Tuning an antibody Fv against KhpA

The target was KhpA, a bacterial RNA-binding protein. The site lay mainly across its β-strands, taking in part of a helix and the C-terminal loop.

Target sequence: MRYFLELVLQRLIRHPDDVDLRQIEETGHTTFQISVHPEDIGRVIGRNGKTINAIRGVLNAAGSRSDTRVTVQLFENSAA

Starting Fv: VH: QVQLQESGPGLVKPSETLSLTCTVSGFSITKYNVHWVRQAPGKGLEWLGVISHKGYTQYNTPFTSRLTISVDTSKNQFSLKLSSVTAADTAVYYCARAYGVTLSHWGQGTLVTVSS VL: EIVLTQSPDFQSVTPKEKVTITCRASQSINDYLHWYQQKPDQSPKLLIKHASELASGIPSRFSGSGSGTDFTLTINSLEAEDAATYYCQQFLSTHYTFGQGTKLEIK

Structure prediction before any mutation:
Amino acid sequence: MRYFLELVLQRLIRHPDDVDLRQIEETGHTTFQISVHPEDIGRVIGRNGKTINAIRGVLNAAGSRSDTRVTVQLFENSAA
Amino acid sequence: QVQLQESGPGLVKPSETLSLTCTVSGFSITKYNVHWVRQAPGKGLEWLGVISHKGYTQYNTPFTSRLTISVDTSKNQFSLKLSSVTAADTAVYYCARAYGVTLSHWGQGTLVTVSS
Amino acid sequence: EIVLTQSPDFQSVTPKEKVTITCRASQSINDYLHWYQQKPDQSPKLLIKHASELASGIPSRFSGSGSGTDFTLTINSLEAEDAATYYCQQFLSTHYTFGQGTKLEIK
């Protein structure tokens, strides 16, 4: 799951050095928390959230084979 | 053990800036996000925003122009600033810790009254 | 923004009865919904995770169900200590929202 998410992000983003991907494991649940360069946020979300929801769909399909629920969170305000 | 404690002035004048601090202990801030949630007297819970341990934020839409959430990792402190307050901002303010997606640990809350 | 609408807003209930509270989302949120219990003058307490999983230390009389847009919290045999306000909360994204709350009082 993590490797797949990293590959997808590499194809979507233009600032790979600014990616922060945190993986949190709990029994039966995996959470990925993503921060990207401000210019990449729209690419990861997609129009009406379609891209991020597609990512969620694929990761949950993969996780269901291992009885694991997957949550994907993206920080949309990259303020400093 | 795990503790979150909100602090700040209980009374703020209209048009001024509300400033609160959430002091945390008993956990590593590098593993957790902190959320701010408020509750007007007799009303429901209203999510304000979240900050990651690296300072990335997400704010509730009505507050994007007035709200700033920040973190000082050296002090184990999270801060909330809400500018241009009105009586509608009178509420109990909570900070809460999230490991993953659950708000499992909450502070006691602090009442802030906006009044002349 | 994902709006969560709870029903009813308020219910006066008798001990030992079965109580059902609903939460409807303005769009599909899969099972990405939590339930919280808040007693007067207390902080909210996590009750149900991921629509149907009891949080640690929560009595088995509580249960949750649903997926997509329609969710239910059930208390199978109400106890006096269950008098509280209940909130649903979605976590589909980092932008959380809460339902408006359902207050239960004991008759």
């Amino acid at each position: 799951m993590r490797y797949f998410l990293e590959l997808v992000l590499q194809r979507l983003i233009r600032h790979p050095d600014d990616v922060d991907l945190r993986q949190i494991e709990e029994t039966g649940h995996t959470t990925f928390q993503i921060s990207v360069h401000p210019e990449d946020i729209g690419r990861v979300i997609g129009r009406n959230g379609k891209t991020i929801n597609a990512i969620r769909g694929v990761l949950n399909a993969a996780g269901s084979r291992s009885d694991t629920r997957v949550t994907v969170q993206l920080f949309e305000n990259s303020a400093a | 053990q795990v503790q979150l404690q909100e602090s700040g002035p209980g009374l703020v004048k209209p048009s001024e800036t509300l400033s609160l601090t959430c002091t945390v202990s008993g956990f590593s801030i590098t593993k957790y996000n902190v959320h701010w949630v408020r509750q007007a007297p007799g009303k429901g819970l209203e999510w304000l925003g979240v900050i990651s341990h690296k300072g990335y934020t997400q704010y509730n839409t009505p507050f994007t122009s007035r709200l700033t959430i920040s973190v000082d990792t050296s002090k184990n402190q999270f801060s909330l600033k809400l500018s241009s307050v009105t009586a509608a901002d009178t509420a109990v303010y909570y900070c809460a810790r999230a490991y993953g997606v659950t708000l499992s640990h909450w502070g006691q809350g602090t009442l802030v009254t906006v009044s002349s | 923004e994902i709006v969560l609408t709870q029903s009813p807003d308020f219910q006066s209930v008798t001990p030992k009865e079965k109580v059902t509270i609903t939460c409807r989302a303005s769009q599909s949120i899969n099972d990405y919904l939590h339930w919280y219990q808040q007693k007067p003058d207390q902080s909210p307490k996590l009750l149900i995770k991921h629509a149907s999983e009891l949080a640690s230390g929560i009595p088995s009389r509580f249960s949750g169900s649903g997926s997509g847009t329609d969710f239910t919290l059930t208390i199978n045999s109400l106890e006096a200590e269950d008098a509280a306000t209940y909130y649903c909360q979605q976590f589909l994204s980092t932008h959380y929202t809460f339902g408006q709350g359902t207050k239960l009082e004991i008759k």

All structures and binding effects here were predicted by computation, not measured in a laboratory. Binder residues carry VH or VL and are numbered sequentially along each chain, not by an antibody scheme; unprefixed residues are KhpA's. Each round made two swaps in the template, the best design so far.

1. VH Q58F replaced a glutamine that lay against E76 and hydrogen-bonded to its backbone; VH G100A replaced a glycine that grazed I24, T31, Q33 and Q73. Interaction was predicted to be favoured, and both swaps entered the template. VH A100 packed against I24 and T31 and made a backbone hydrogen bond to Q33, while VH F58 found no steady partner. The added methyl plausibly filled a small gap, though neither swap was tested alone.

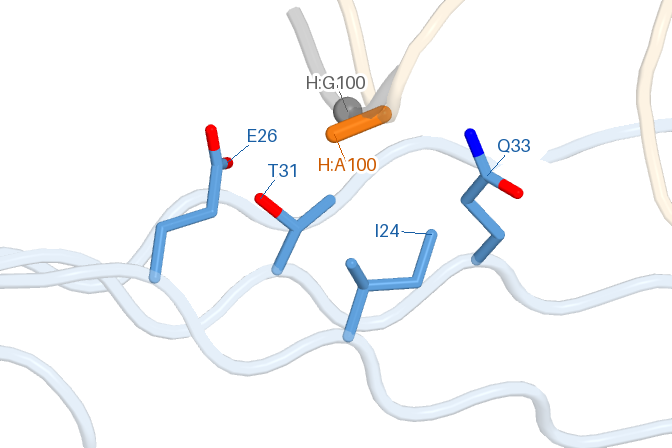
VH G100A beside I24, E26, T31 and Q33, with the old residue gray, the new orange and the target's residues blue. The close-ups each come from a single predicted structure, whose polar contacts are dashed; the text counts only contacts that most of the models share.

2. VH H53K replaced a histidine that hydrogen-bonded to D20 and leaned on R22. VL Y32R replaced a tyrosine that packed against R56 and T71 and hydrogen-bonded to R56 and the V72 backbone. The variant was expected to bind far less tightly and was dropped. It could not be placed reliably on KhpA, but both new positive charges may have been repelled by the target's arginines.

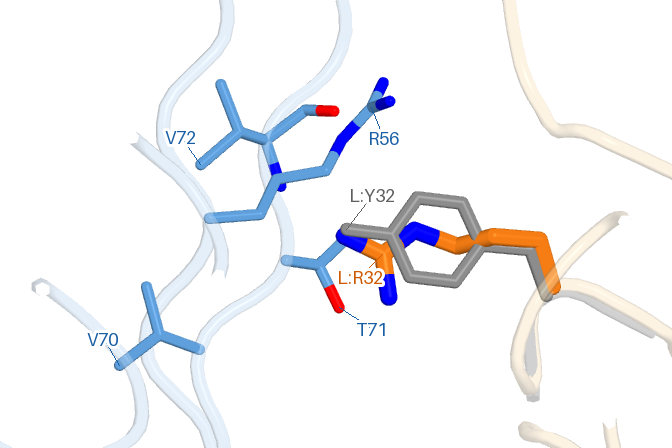
VL Y32R, overlaid on the template's pose, near R56, T71 and V72.

3. VH H53Y changed the same histidine, beside D20 and R22, and VH V101T changed a valine that brushed T31, T71 and Q73. The pair strengthened predicted binding and was carried forward. VH Y53 kept both of the histidine's contacts, and VH T101 settled against Q73. A larger ring may have covered the arginine better, and threonine may have suited its polar neighbour.

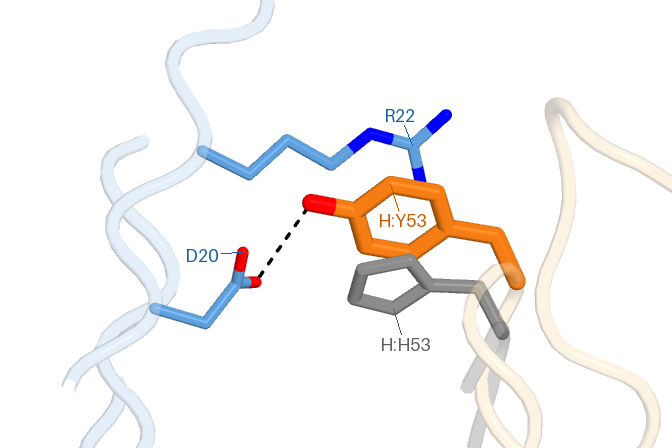
VH H53Y beside D20 and R22.

4. VL S93T altered a serine that skimmed L74, and VL Y96F removed a hydroxyl bonded to Q73. Modelled interaction was essentially unaffected, so the template stayed. Both new residues made only glancing contacts. The lost hydrogen bond was either worth little or offset by gains elsewhere, including one from VH N33 to Q33.

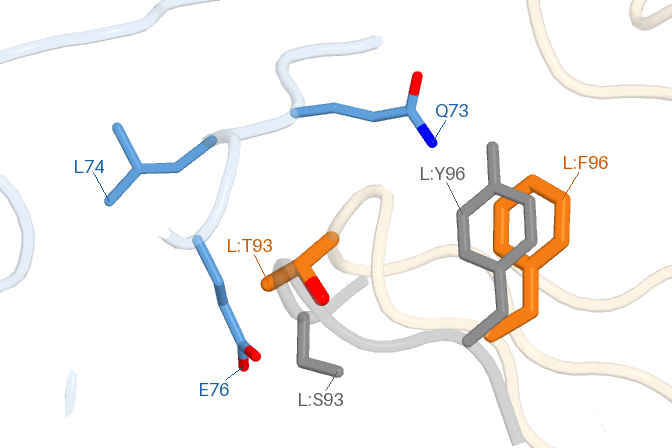
VL S93T and VL Y96F near Q73, L74 and E76.

5. VL A55L enlarged a residue with no steady target contact. VL F91V removed a ring resting on Q73, from a residue whose backbone also bonded to Q73. The variant was predicted to bind far less tightly and was discarded. VL V91 kept the backbone bond but lost the packing, and VL L55 found no partner. Losing the ring probably mattered, although leucine could also have disturbed the Fv itself.

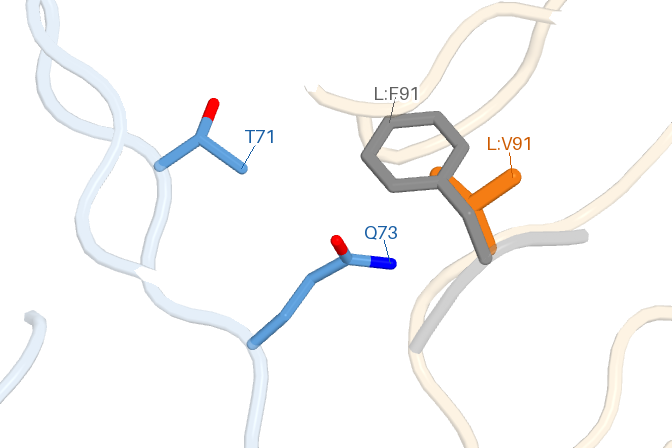
VL F91V beside T71 and Q73.

6. VH Y53H and VH A100G restored two starting residues, replacing the tyrosine on D20 and R22 and the alanine on I24 and Q33. Together they greatly weakened computed binding, and the template stood. VH H53 held R22 but not D20; VH G100 kept the backbone bond to Q33 but lost I24. Either loss could have contributed.

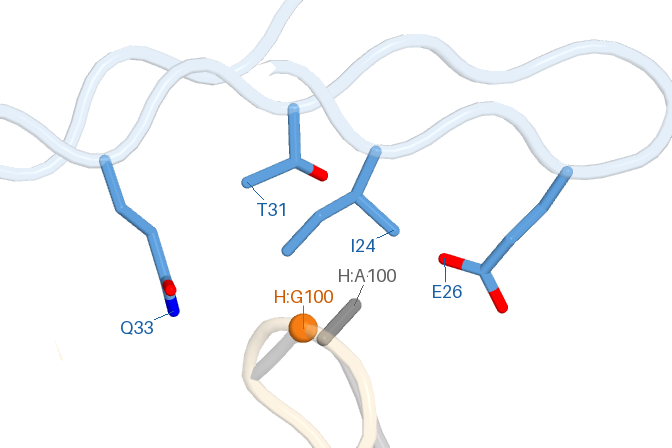
VH A100G beside I24, E26, T31 and Q33.

7. VL Y32K and VL F91S removed two rings, the first touching R56, T71 and V72, the second Q73. Interaction was predicted to be strongly disfavoured, and neither swap was kept. No trustworthy arrangement of the complex emerged. A flexible lysine and a small serine presumably could not replace two broad packing surfaces.

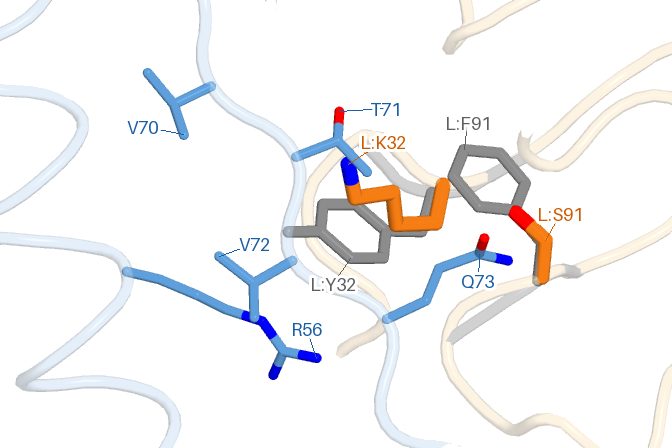
VL Y32K and VL F91S, overlaid on the template's pose, near R56, T71, V72 and Q73.

8. VH Y56L replaced a tyrosine then resting on A80, and VL T94V a threonine against F75. The variant was expected to bind about as well as the template, which was retained. VH L56 only grazed S35, while VL V94 still met F75. Valine resembles threonine in shape, so shape seemed more important there than the hydroxyl.

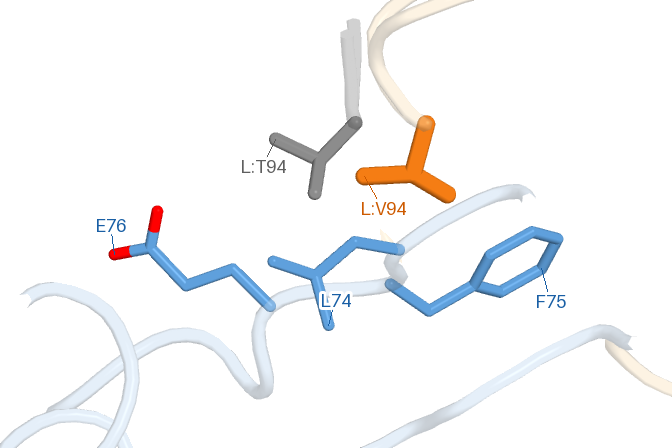
VL T94V beside L74, F75 and E76.

9. VH A100Y enlarged the alanine at I24 and Q33, and VL Y32W enlarged the tyrosine at R56, T71 and V72. The swaps sharply weakened predicted binding and were set aside. The modelled complex was too uncertain for reading contacts. Crowding was a plausible cause at either position, and tryptophan also lacked tyrosine's hydroxyl.

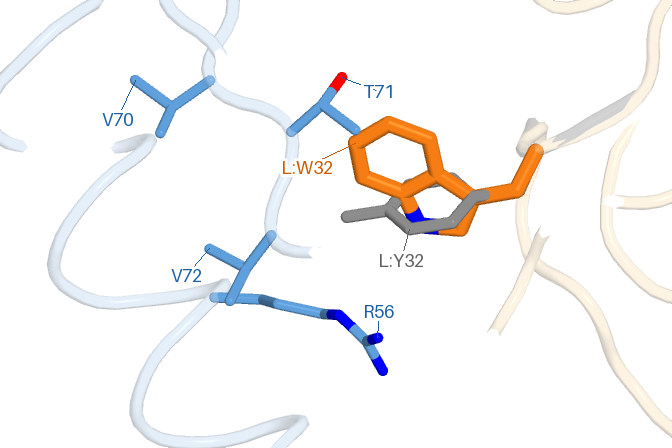
VL Y32W, overlaid on the template's pose, near R56, T71 and V72.

10. VL Y32D put an acid in place of the tyrosine spanning R56, T71 and V72, while VL F91V again took the ring off Q73. Computed interaction was disfavoured, leaving the template unchanged. The Fv shifted: VL D32 engaged only T71, and VL V91 skimmed T71 and Q73. Aspartate made no salt bridge to R56, suggesting that complementary charge was no substitute for reach.

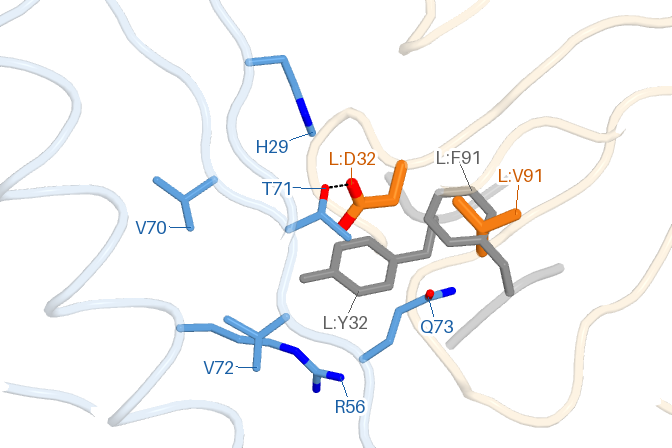
VL Y32D and VL F91V near R56, T71, V72 and Q73.

11. VL D31E lengthened an aspartate salt-bridged to R69, and VL E53Q neutralised a glutamate that packed and hydrogen-bonded with H29. The variant was predicted to bind about as tightly and was not adopted. Neither new residue held a steady contact. The original pairings probably contributed little, as often happens where water competes for polar groups.

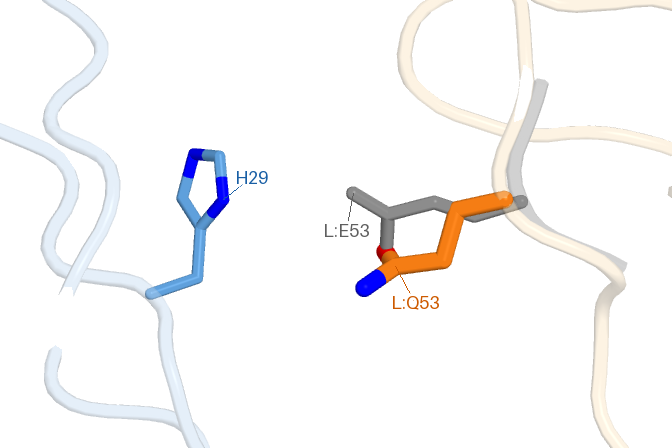
VL E53Q beside H29.

12. VH F58N replaced a ring that by then lay against F75, E76 and N77; VH Y99E replaced one against E26. The pair strengthened modelled binding and joined the template. VH N58 packed against E76 and hydrogen-bonded to its backbone and to S78, while VH N33 gained bonds to R22 and Q33. These gains may have outweighed the like charges of VH E99 and E26 sitting close together; the glutamate's own contacts explained no benefit.

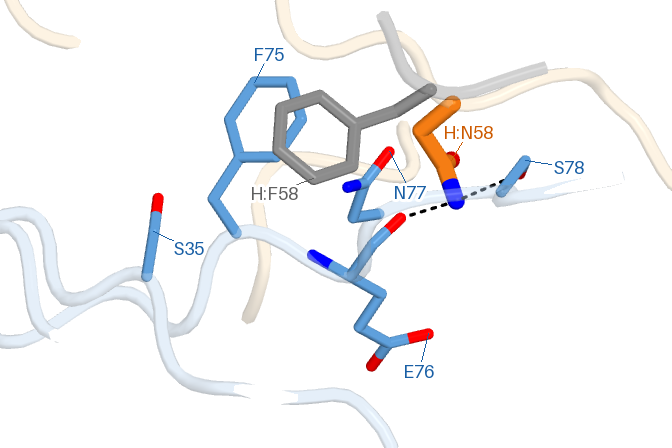
VH F58N beside F75, E76, N77 and S78.

13. VH N58S shortened the asparagine bonded to E76 and S78, and VL E53D shortened the glutamate on H29. Predicted interaction was largely unaffected, and the template remained. VH S58 kept the bond to the E76 backbone and touched F75, suggesting that another small polar residue could serve. VL D53 let go of H29, which again appeared dispensable to this position.

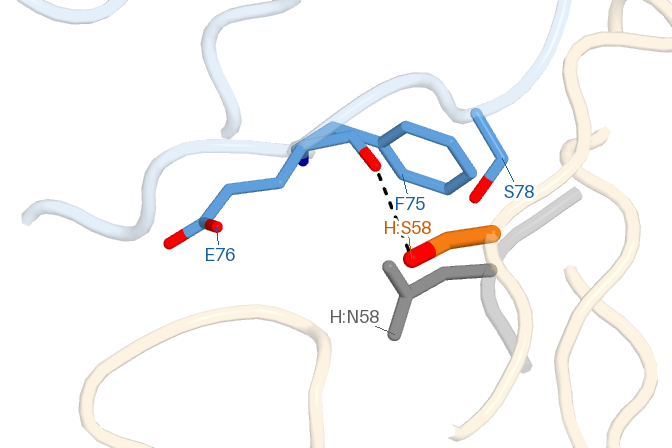
VH N58S beside F75, E76 and S78.

14. VH Y56L replaced a tyrosine now covering S35, F75 and N77, and VH Y59S replaced one whose backbone bonded to S78. The variant was expected to bind about as well, so the template was kept. VH L56 retained F75, while VH S59 only brushed S78. Leucine's hydrophobic contact apparently sufficed.

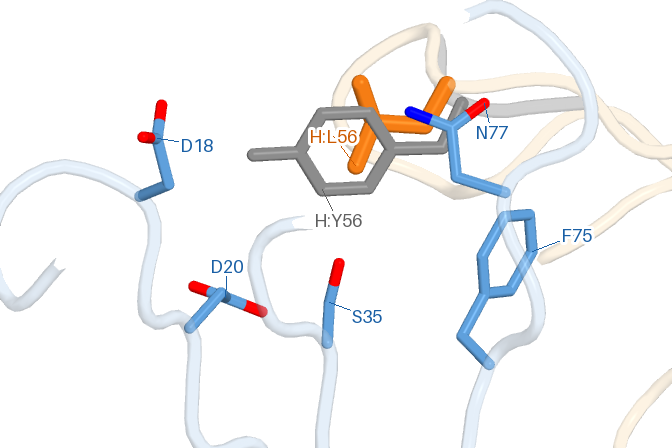
VH Y56L near S35, F75 and N77.

15. VH A100N changed the alanine at I24 and Q33. VL T94Y changed a threonine that packed against Q73 and F75 and paired backbones with L74. The swaps weakened predicted binding and were dropped. VH N100 touched I24 and bonded to E26 and T31 but lost Q33; VL Y94 merely grazed L74 and F75. The extra bulk may have disrupted the fit, since hydrogen bonds from VH N33 and VL S93 also vanished.

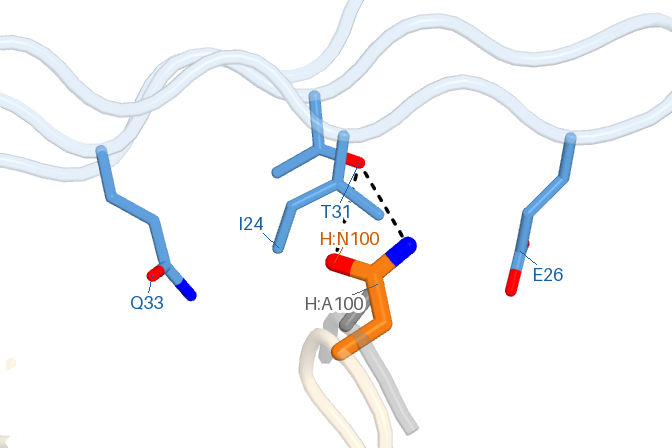
VH A100N beside I24, E26, T31 and Q33.

16. VH Y53H replaced the tyrosine on D20 and R22, and VH A98S an alanine without steady target contact. Interaction was computed to be disfavoured, and the template held. Neither new residue engaged KhpA steadily. As in round 6, histidine lost the D20 bond, pointing to a preference for tyrosine, though a second swap accompanied it each time.

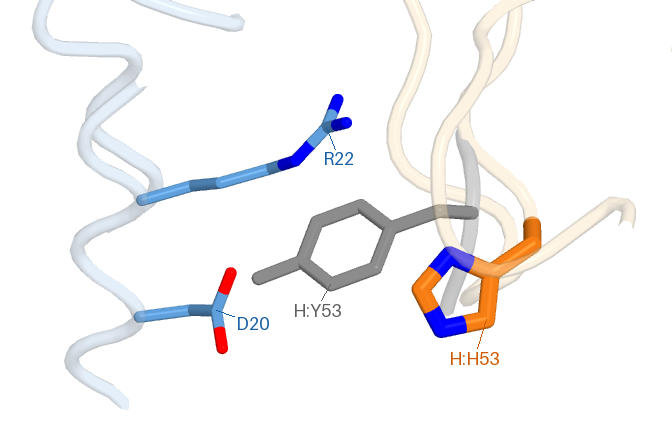
VH Y53H beside D20 and R22.

17. VH Y59N and VL L92E changed residues whose backbones bonded to S78 and R56, respectively. The variant was predicted to bind about as tightly and was not carried forward. VL E92 kept its backbone bond and added a salt bridge to R56, while VH N59 only skimmed S78. The bridge may have been offset by that loss or by the cost of stripping water from the charges.

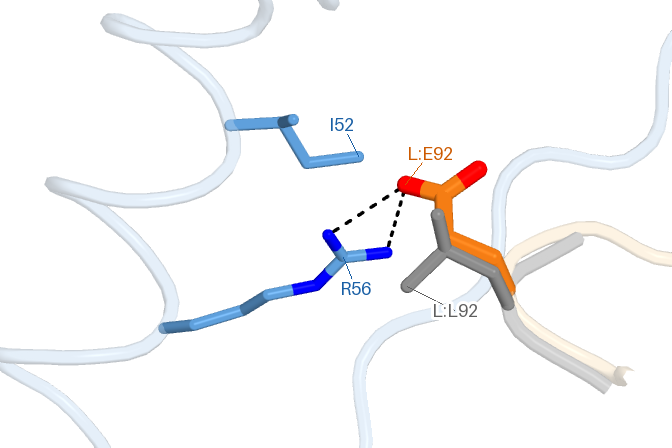
VL L92E near I52 and R56.

The best design was the template from round 12, predicted to bind far better than the start. It carried VH H53Y, VH Q58N, VH Y99E, VH G100A and VH V101T, with VL unchanged.

Final Fv: VH: QVQLQESGPGLVKPSETLSLTCTVSGFSITKYNVHWVRQAPGKGLEWLGVISYKGYTNYNTPFTSRLTISVDTSKNQFSLKLSSVTAADTAVYYCARAEATTLSHWGQGTLVTVSS VL: EIVLTQSPDFQSVTPKEKVTITCRASQSINDYLHWYQQKPDQSPKLLIKHASELASGIPSRFSGSGSGTDFTLTINSLEAEDAATYYCQQFLSTHYTFGQGTKLEIK

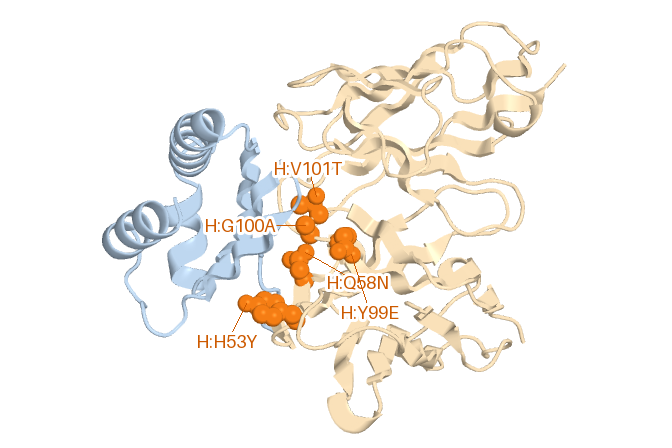
The final complex, with KhpA pale blue, the Fv pale orange and side chains differing from the start as orange spheres.

Because swaps came in pairs, preferences at single positions remained inferences. The predictions favoured three aromatic anchors: VH Y53 at D20 and R22, VL Y32 across R56, T71 and V72, and VL F91 by T71 and Q73. Between and around them they favoured compact residues: alanine at VH 100 against I24, threonine or valine at VL 94 against F75, and asparagine or serine at VH 58 to bond with the E76 backbone. VH 56, VH 59, VL 31, VL 53 and VL 92 tolerated the changes tried. The predictions argued against replacing the anchor rings, especially with positive charges beside R22 or R56, against shrinking or enlarging VH A100, and against bulk at VL 94.